Scientist: The target is the cell division control protein 45 homolog from Saccharolobus solfataricus.

Its sequence is: MVKRNSKEIVMEVFLGEPNNQEIREVVRNVYSKDNLCLSAYYSIEPILFSFIISKNTKNSFTLSFIPEECETQIRLDANGKWIIDNKKKYFLGQNSFCSYLPITAEDVLPIVSCIITSTILDRRSLSEWELETIREMEKFDMTIEKNLKIPAYKTLPAFLSLMFSLDPYIPGISGNRENAISLIREVNASEISKLEDLNESQLNTLLFRIISTIVKENPKFTRDDIITDRFFYLDYDILELAFSLIYSFDTIGSNEILQFVLSSSYAEALISRFRQTLSKGFSINSIENKQSYYIVETSNLTSPLLAQIILLQLQKIRRDKMIVIRDNDRLFTSRFFIPSVKKEGLIKIDDRVKNLIGI

The starting nanobody, numbered sequentially like the target, is: EVQLVESGGGLVKPGGSLRLSCAASGFTFSSYAAYWFRQAPGKEREFVSAIYSGGSTYYADSVKGRFTISRDNAKNSLYLQMNSLRAEDTAVYYCVTYTREGDKIYIYWGQGTLVTVSS

Computed backbone of the complex, before any changes:
């Protein structure tokens, strides 16, 4: 039996880790180019990364979704994330591309939003490198606190905060106004109480009910999944903003991301649209597992990407097939799931689309 | 070919006014948002103002109430009216827009026009 010493084990782990300083340096070189062509895959994180860099180019910037068209490339494969520049490859592991950007006061909001959306889409915790990057933003008045992973827990009535929670998704509560109100009454709080106004007894009862509900669908869920690091900047709750970005990216397209990056105050429009959509309520009614796609029957949940985020938490699907939404007699998906169909936003599944994607 | 040409920069005393112009060509100007950015010596590029194709406007907090962005789609032109100018407004001002063609998004920057605010 071959004996491995501890040094060999350490070398194998070390060879798999990103060289963060080298990656930071290559990103700074890309960031400094006067003219830049970037090839990226169609997802919100590489798009945010690209548009943030475009603010520093002096003359022209091109983002291309055509693979390998540009000498600077942002890629994802089974091993993780890569930057390619001048035919050299740099491995990022799972770290967000945006965690390597120079941090300026102008770009704090889009950078932190990019990092948080990356963790939501990848279904992972922040890495140590990503946390260190966000902590550097405290000099720009970023607020970091450990608290409820529930959107707008400081500012909205508690039942709305619960109704708007997509990560964690709370079965029977998320998207359900009546059940969210009923839960707040069960803990002896008024409908207009904020979650931060609950006393210790009320909060502990609420958390027990939430955790008990979620554990039925996800047995690994713990208190540490709902009491997490929370990030606030310019009065924005970054978790809420990240979901607002995902919603508008998926249902409308990449121009919503560009407008946010070029004018950070566009965040208010993104959040308002998302809150307005969620306040109508939504439900996931059924799931059909087809050979090459999932059909998800919903009411008022129009983003296939948000449906995927929810269903992965519920362990109802794997990340192996595209999501098709059925809402009444409409069948549609989004470009995130079929990037070869070059139309952005929601894409109706008709005979032409079925032929292009082989279904 | 897309071109953005800024003009109207110059030297002005504190409290004064300037109007910047940007002439756009080579694309359907009215279909896209347009932006003013600025860069002071030794500093990063900073957002100043935006006007979207639907007419909605946005401003950086540092210029709200003093600057007004506008566009004339018939003339393919973008404007920035700058009033109550301060020394900290000294910068090169850039006209910015984007276009889209298929799988490509292009972001264009003008060459800039210098605004100097000093006694």
């Amino acid at each position: 039996m071959v004996k491995r010493n501890s040094k060999e084990i350490v070398m194998e782990v070390f060879l798999g880790e990103p060289n963060n300083q080298e990656i930071r340096e290559v990103v700074r070189n890309v960031y400094s180019k006067d003219n830049l062509c970037l090839s990226a895959y169609y997802s919100i994180e590489p798009i945010l990364f690209s548009f943030i860099i475009s603010k520093n180019t002096k003359n022209s910037f091109t983002l291309s979704f055509i693979p390998e068209e540009c000498e600077t490339q942002i890629r994802l494969d089974a091993n993780g994330k890569w930057i390619i520049d001048n035919k050299k490859k740099y491995f990022l592991g799972q770290n967000s591309f945006c965690s390597y950007l120079p941090i300026t006061a102008e770009d704090v909001l889009p950078i932190v939003s990019c990092i948080i959306t990356s963790t939501i889409l990848d279904r992972r915790s922040l890495s140590e490198w990503e946390l260190e990057t966000i902590r550097e933003m405290e000099k720009f008045d970023m607020t970091i606190e450990k608290n409820l992973k529930i959107p707008a827990y400081k500012t909205l009535p508690a039942f709305l905060s619960l109704m708007f929670s997509l990560d964690p998704y709370i079965p029977g509560i998320s998207g359900n106004r009546e059940n969210a109100i009923s839960l707040i009454r069960e803990v002896n709080a008024s409908e207009i109480s904020k979650l931060e106004d609950l006393n210790e007894s009320q909060l502990n009862t609420l958390l027990f009910r939430i955790i008990s509900t979620i554990v039925k669908e996800n047995p690994k869920f713990t208190r540490d999944d709902i009491i997490t690091d929370r990030f606030f900047y310019l009065d924005y709750d970054i978790l809420e903003l990240a979901f607002s970005l995902i919603y508008s990216f998926d249902t409308i397209g990449s121009n919503e991301i560009l407008q946010f990056v070029l004018s950070s105050s566009y965040a208010e429009a993104l959040i308002s649209r998302f809150r307005q959509t969620l306040s109508k309520g939504f439900s996931i009614n059924s799931i059909e597992n087809k050979q090459s796609y999932y059909i998800v029957e919903t009411s008022n949940l129009t983003s296939p990407l948000l449906a995927q985020i929810i269903l992965l938490q519920l362990q109802k699907i794997r990340r192996d097939k595209m999501i098709v939404i059925r809402d009444n007699d409409r069948l549609f998906t989004s470009r995130f799931f079929i990037p070869s169909v070059k139309k952005e936003g929601l894409i109706k599944i008709d005979d032409r689309v079925k032929n292009l994607i082989g279904i | 070919e897309v071109q953005l040409v800024e003009s109207g920069g110059g030297l002005v005393k504190p409290g004064g006014s300037l109007r910047l112009s940007c002439a756009a060509s080579g694309f359907t100007f009215s279909s896209y948002a347009a932006y003013w950015f600025r860069q002071a010596p030794g500093k990063e590029r900073e957002f100043v103002s935006a006007i979207y194709s639907g007419g909605s406007t946005y401003y950086a907090d540092s210029v709200k109430g003093r600057f007004t962005i506008s566009r004339d789609n018939a003339k393919n032109s973008l404007y920035l009216q700058m009033n109550s100018l301060r020394a900290e407004d000294t910068a090169v001002y850039y006209c910015v827009t984007y276009t889209r063609e298929g799988d490509k998004i292009y972001i264009y920057w003008g060459q800039g026009t210098l605004v100097t605010v000093s006694s």

All structures and outcomes here are computed, from predicted complexes judged at their interface, rather than measured.

The first step is binder mutation I105E. This CDR3 isoleucine rests against target F51, L63 and F65. What happens?

Colleague: It is predicted to bind far worse. The glutamate keeps the backbone hydrogen bond to target L63, still touches F65 and bonds to S254, but loses the packing with F51 and L63 and sits near the negative E344. Binder R100 also loses its hydrogen bonds to target S254 and N255. Placing a charge in a greasy site, beside a like charge, is probably costly. The starting design stays.

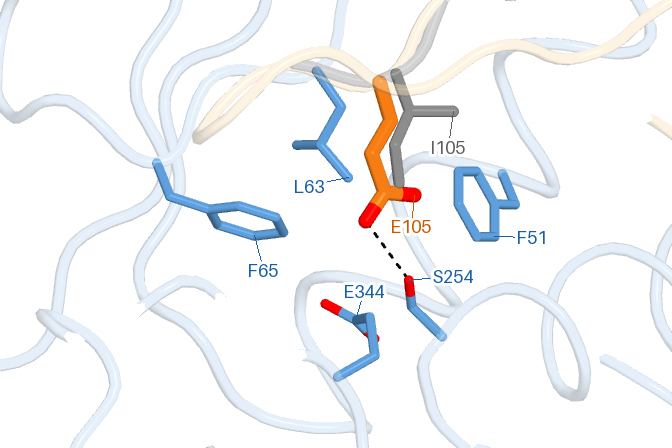
Binder mutation I105E, with the old side chain in gray, the new one in orange, and target F51, L63, F65, S254 and E344 in blue. In every panel, a dashed line is a polar contact in that particular model; the text goes by what most predictions agree on, which may be fewer bonds.

Scientist: What about binder Y108V? That CDR3 tyrosine only grazes target N59.

Colleague: Predicted binding is about the same. Valine finds no lasting contact, which suggests the ring contributes little here. The mutation is not kept.

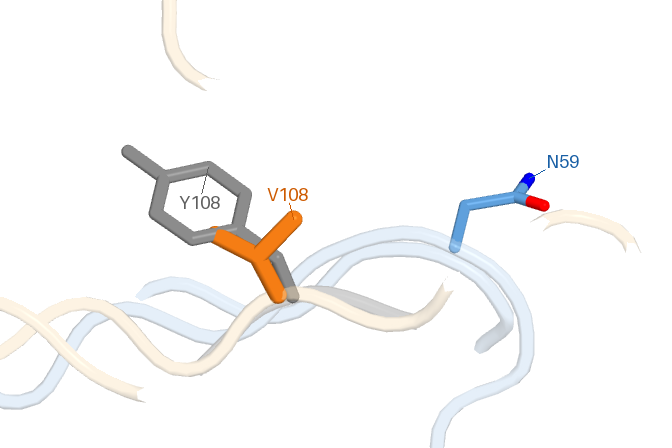
Binder mutation Y108V beside target N59.

Scientist: Next are Y98W and K104R, both in the binder's CDR3. Y98 lies against target N255 and L258, while K104 touches target S64 and forms a salt bridge with E69.

Colleague: The pair comes out ahead in the prediction and becomes the running best. W98 keeps the same partners. R104 retains the salt bridge and leans on target I66 instead of S64, and binder I107 gains contact with target L258. Arginine's broad charged group may combine packing and charge pairing well, but neither mutation can take the credit alone.

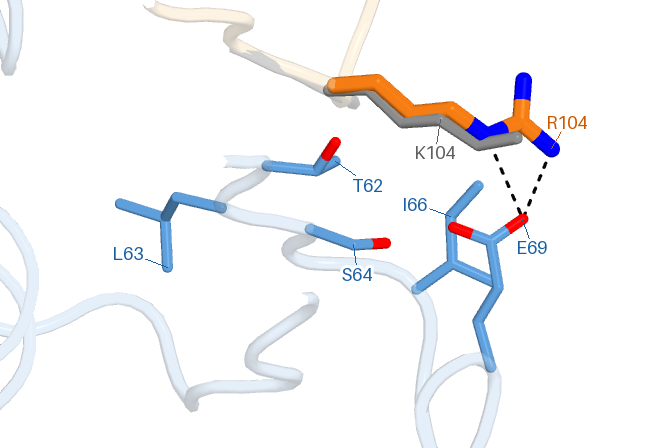
Binder mutation K104R with target S64, I66, E69 and their neighbors.

Scientist: And binder R104Y, replacing the arginine that touches target I66 and pairs with E69?

Colleague: That is predicted to weaken binding. Tyrosine reaches target S64, I66 and E69, but offers E69 a hydrogen bond in place of the salt bridge. The site probably prefers a positive charge, although binder I107 also loses contact with target F51. R104 stays.

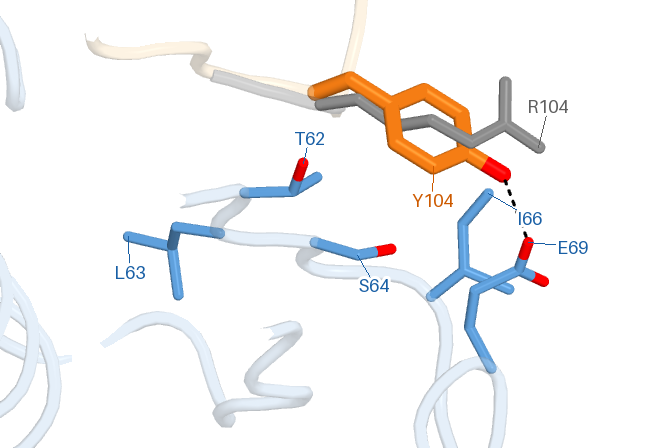
Binder mutation R104Y with target S64, I66, E69 and their neighbors.

Scientist: Binder Y106, also in CDR3, rests on T62 in a target strand. How does Y106T fare?

Colleague: The modelled interface improves, making this the running best. Threonine hydrogen-bonds to target T62. Binder Y108 gains contact with target S60, and binder W109 gains a backbone hydrogen bond to target N59, though binder I105 and I107 lose some packing. This stretch of CDR3 pairs with the target strand through its backbone, so a strand-favoring residue with a hydroxyl plausibly suits it.

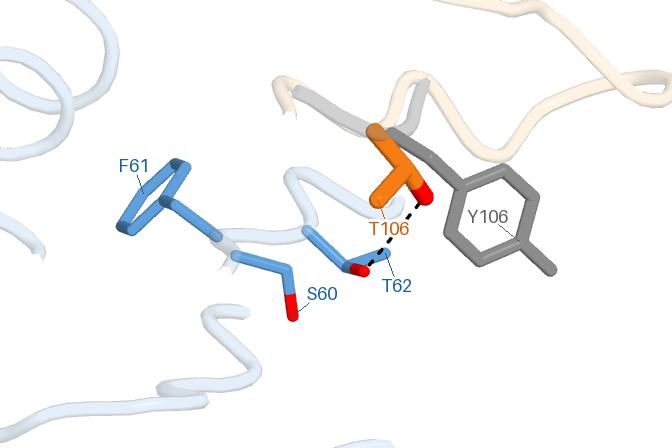
Binder mutation Y106T alongside target S60, F61 and T62.

Scientist: Now the binder takes Y52F, W98Y and Y108V together. Y52 in CDR2 touches target Q259, W98 lies on target N255 and L258, and Y108 meets target S60.

Colleague: They come out level in the prediction, so none is kept. F52 touches target Q259 and Y266, Y98 keeps its partners and adds a hydrogen bond to target N255, and V108 only brushes target N59 and S60. Small gains and losses may cancel, or each may matter little.

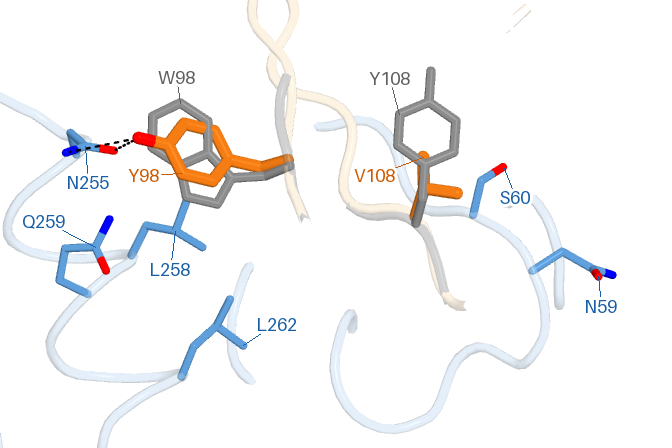
Binder mutations W98Y and Y108V with target residues including N59, S60, N255 and L258.

Scientist: What of binder D103H with T106S? D103, in CDR3, forms a salt bridge with target R335, touches F65, I66 and K342, and bonds to the F65 backbone. T106 hydrogen-bonds to target T62.

Colleague: The combination is computed to be unfavorable and is dropped. Histidine keeps those neighbors and adds target S340, but the salt bridge to R335 becomes a hydrogen bond. Serine still bonds to target T62. The lost charge pair is a likely cause, though serine's weaker preference for strands could contribute.

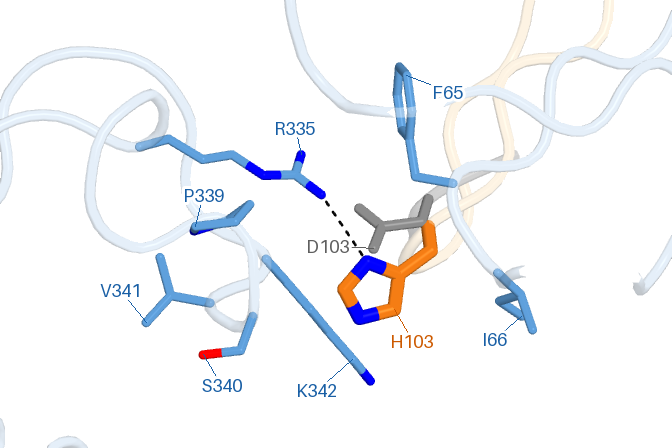
Binder mutation D103H with target residues including F65, I66, R335, S340 and K342.

Scientist: The next step combines binder Y52F, W98Y and I107L. Y52 again touches target Q259, and W98 target N255 and L258. I107 nestles against target F51 and L258, with a backbone bond to F61.

Colleague: It falls slightly behind in the prediction, leaving the running best unchanged. F52 adds target Y266, Y98 keeps its partners, and leucine holds isoleucine's contacts while reaching target L262. Binder W109, however, loses its hydrogen bond to target S54 and its contact with T57. The other two mutations also appear in a neutral step, so leucine may fit the paired strand less well, but it isn't tested alone.

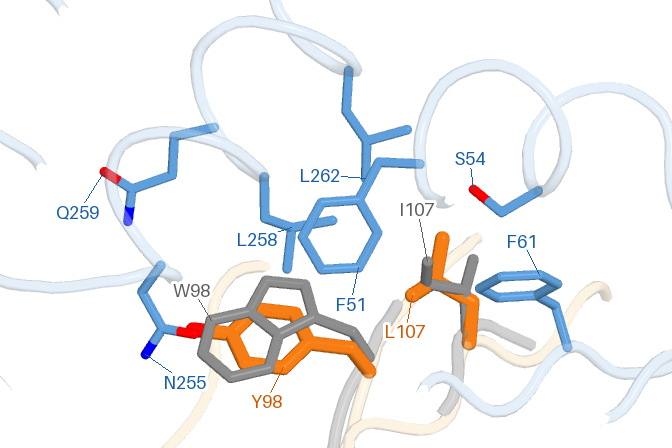
Binder mutations I107L and W98Y with target residues including F51, F61, N255, L258 and L262.

Scientist: Suppose binder Y52F and W98Y, starting from those same contacts, come with Y35F. Y35, in CDR1, touches target L262.

Colleague: This set is predicted to strengthen binding slightly and becomes the running best. F35 contacts target L258, L262 and S263, F52 spans target Q259 and Y266, and Y98 stays on target N255 and L258. Rings without hydroxyls may settle more easily on this largely hydrophobic helical surface, but the small gain belongs to the whole set.

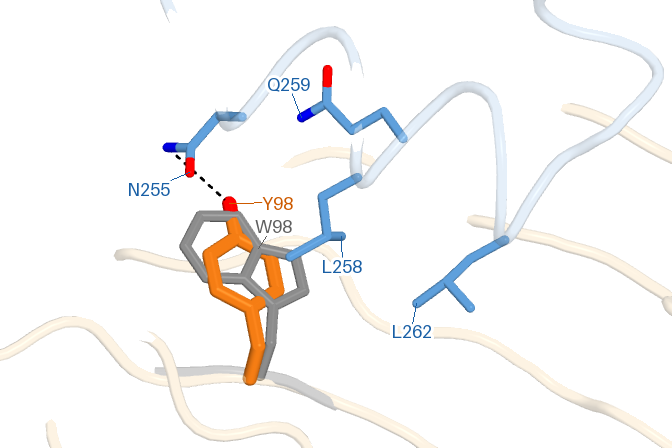
Binder mutation W98Y facing target N255, L258, Q259 and L262.

Scientist: Then comes binder F35Y with S56R. F35 lies against target L258, L262 and S263, whereas S56 in CDR2 has no stable partner.

Colleague: The prediction hardly moves, and neither is adopted. Y35 keeps target L262 and trades the other contacts for a hydrogen bond to Q259, perhaps an even exchange. R56 doesn't engage the target.

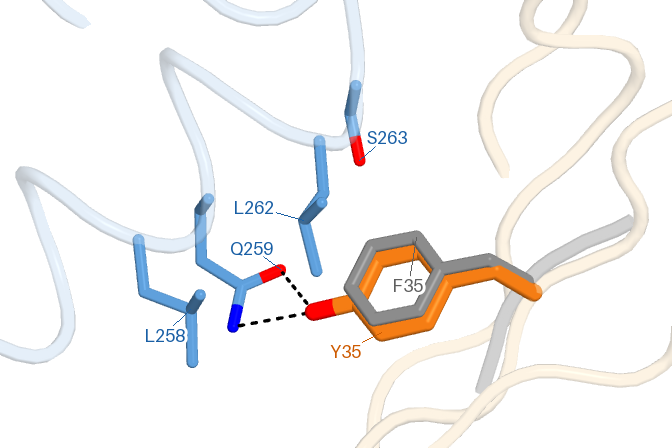
Binder mutation F35Y with target L258, Q259, L262 and S263.

Scientist: And binder F35Y with S53R? F35 starts from the same contacts, and S53 is another CDR2 serine with no regular partner.

Colleague: Computed binding is again similar, so the running best stands. Y35 bonds to target Q259 and touches L262, while R53 finds nothing to hold. Position 35 seems to accept either ring.

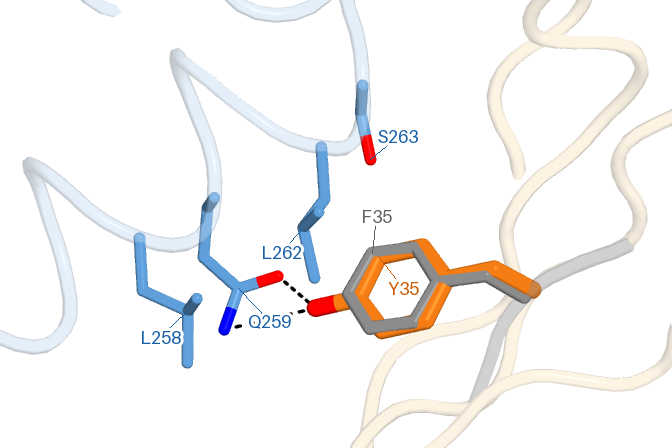
Binder mutation F35Y, in the variant carrying S53R, with target L258, Q259, L262 and S263.

Scientist: What does binder S56E do alone, given that the serine makes no lasting contact?

Colleague: It is neutral in the prediction and is not kept. Glutamate makes no lasting contact either, so this position is probably too far from the target for either charge to matter.

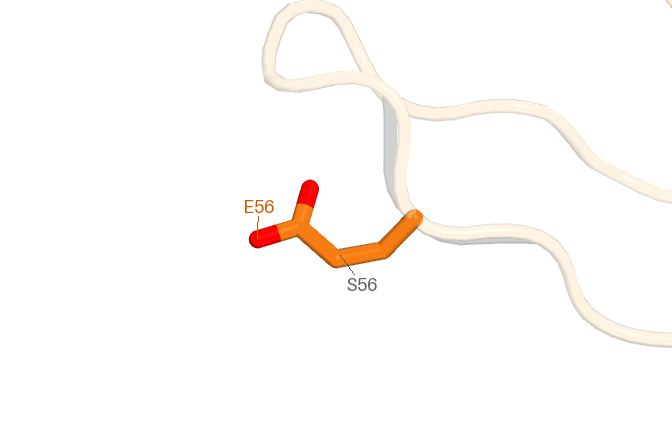
Binder mutation S56E, with no target residue close enough to draw.

Scientist: How about binder F35Y with Y58W? F35 sits on target L258, L262 and S263, and Y58 in CDR2 leans on target Y266.

Colleague: The modelled interface is about as good as before, and the running best holds. Y35 again bonds to target Q259, and tryptophan covers target S265 as well as Y266. Binder Y59 gains a backbone hydrogen bond to target S265, while binder F47 loses one to target E106. These shifts may offset each other.

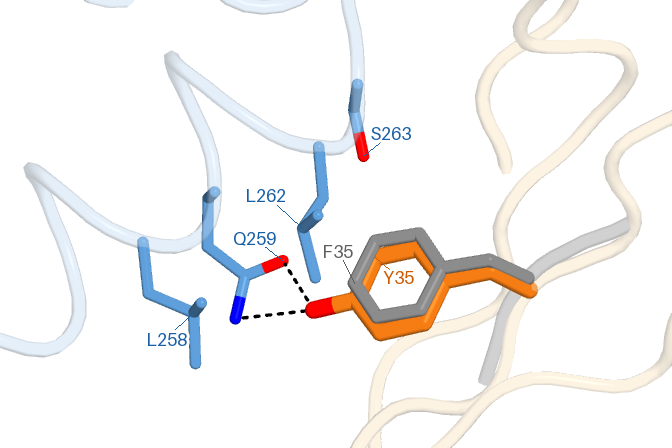
Binder mutation F35Y, in the variant carrying Y58W, with target L258, Q259, L262 and S263.

Scientist: And binder E101T? That CDR3 glutamate has no consistent target contact.

Colleague: Predicted binding is essentially unchanged, so E101 stays. Threonine also lacks a partner, which probably explains the indifference.

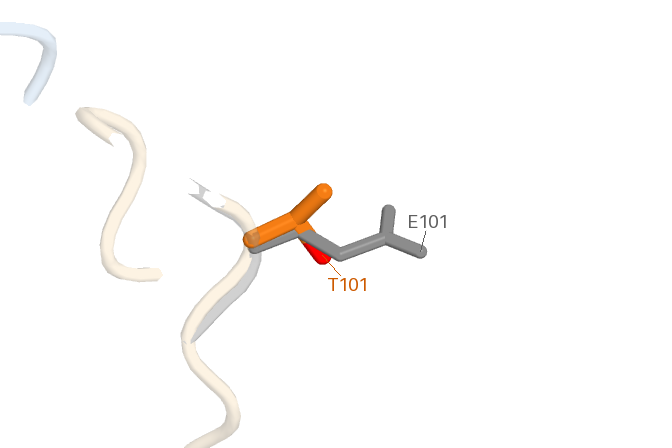
Binder mutation E101T, with no target residue near enough to show.

Scientist: Which design is best overall?

Colleague: The one carrying Y35F, Y52F, K104R and Y106T, with position 98 back to tyrosine. It is predicted to bind far better than the start, and its interface is modelled with confidence.

Its sequence is: EVQLVESGGGLVKPGGSLRLSCAASGFTFSSYAAFWFRQAPGKEREFVSAIFSGGSTYYADSVKGRFTISRDNAKNSLYLQMNSLRAEDTAVYYCVTYTREGDRITIYWGQGTLVTVSS

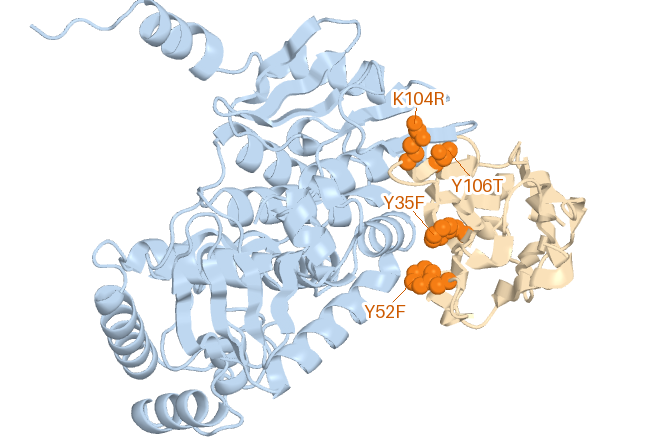
The whole final complex, with the target in pale blue, the binder in pale orange and the side chains that differ from the start as orange spheres.

Scientist: So what does this target want from a binder?

Colleague: The predictions favor a CDR3 that, together with framework W109, pairs backbone to backbone with target N59 through F65. Along it, they favor hydrophobic isoleucines at binder 105 and 107 against target F51, and threonine at binder 106 opposite target T62. Complementary charges flank this stretch: binder R100 with target E344, binder D103 with target R335, and binder R104 with target E69.

Aromatic residues at binder 35, 37, 52, 58 and 98 cover the target surface from N255 to Y266, with some latitude in ring type where it is varied. The mutations at binder 53, 56, 101 and 108 show no computed benefit. The predictions argue most strongly against an acidic residue at binder 105, plainly against trading the positive charge at 104 for tyrosine, and more tentatively against losing the aspartate at 103 or putting leucine at 107.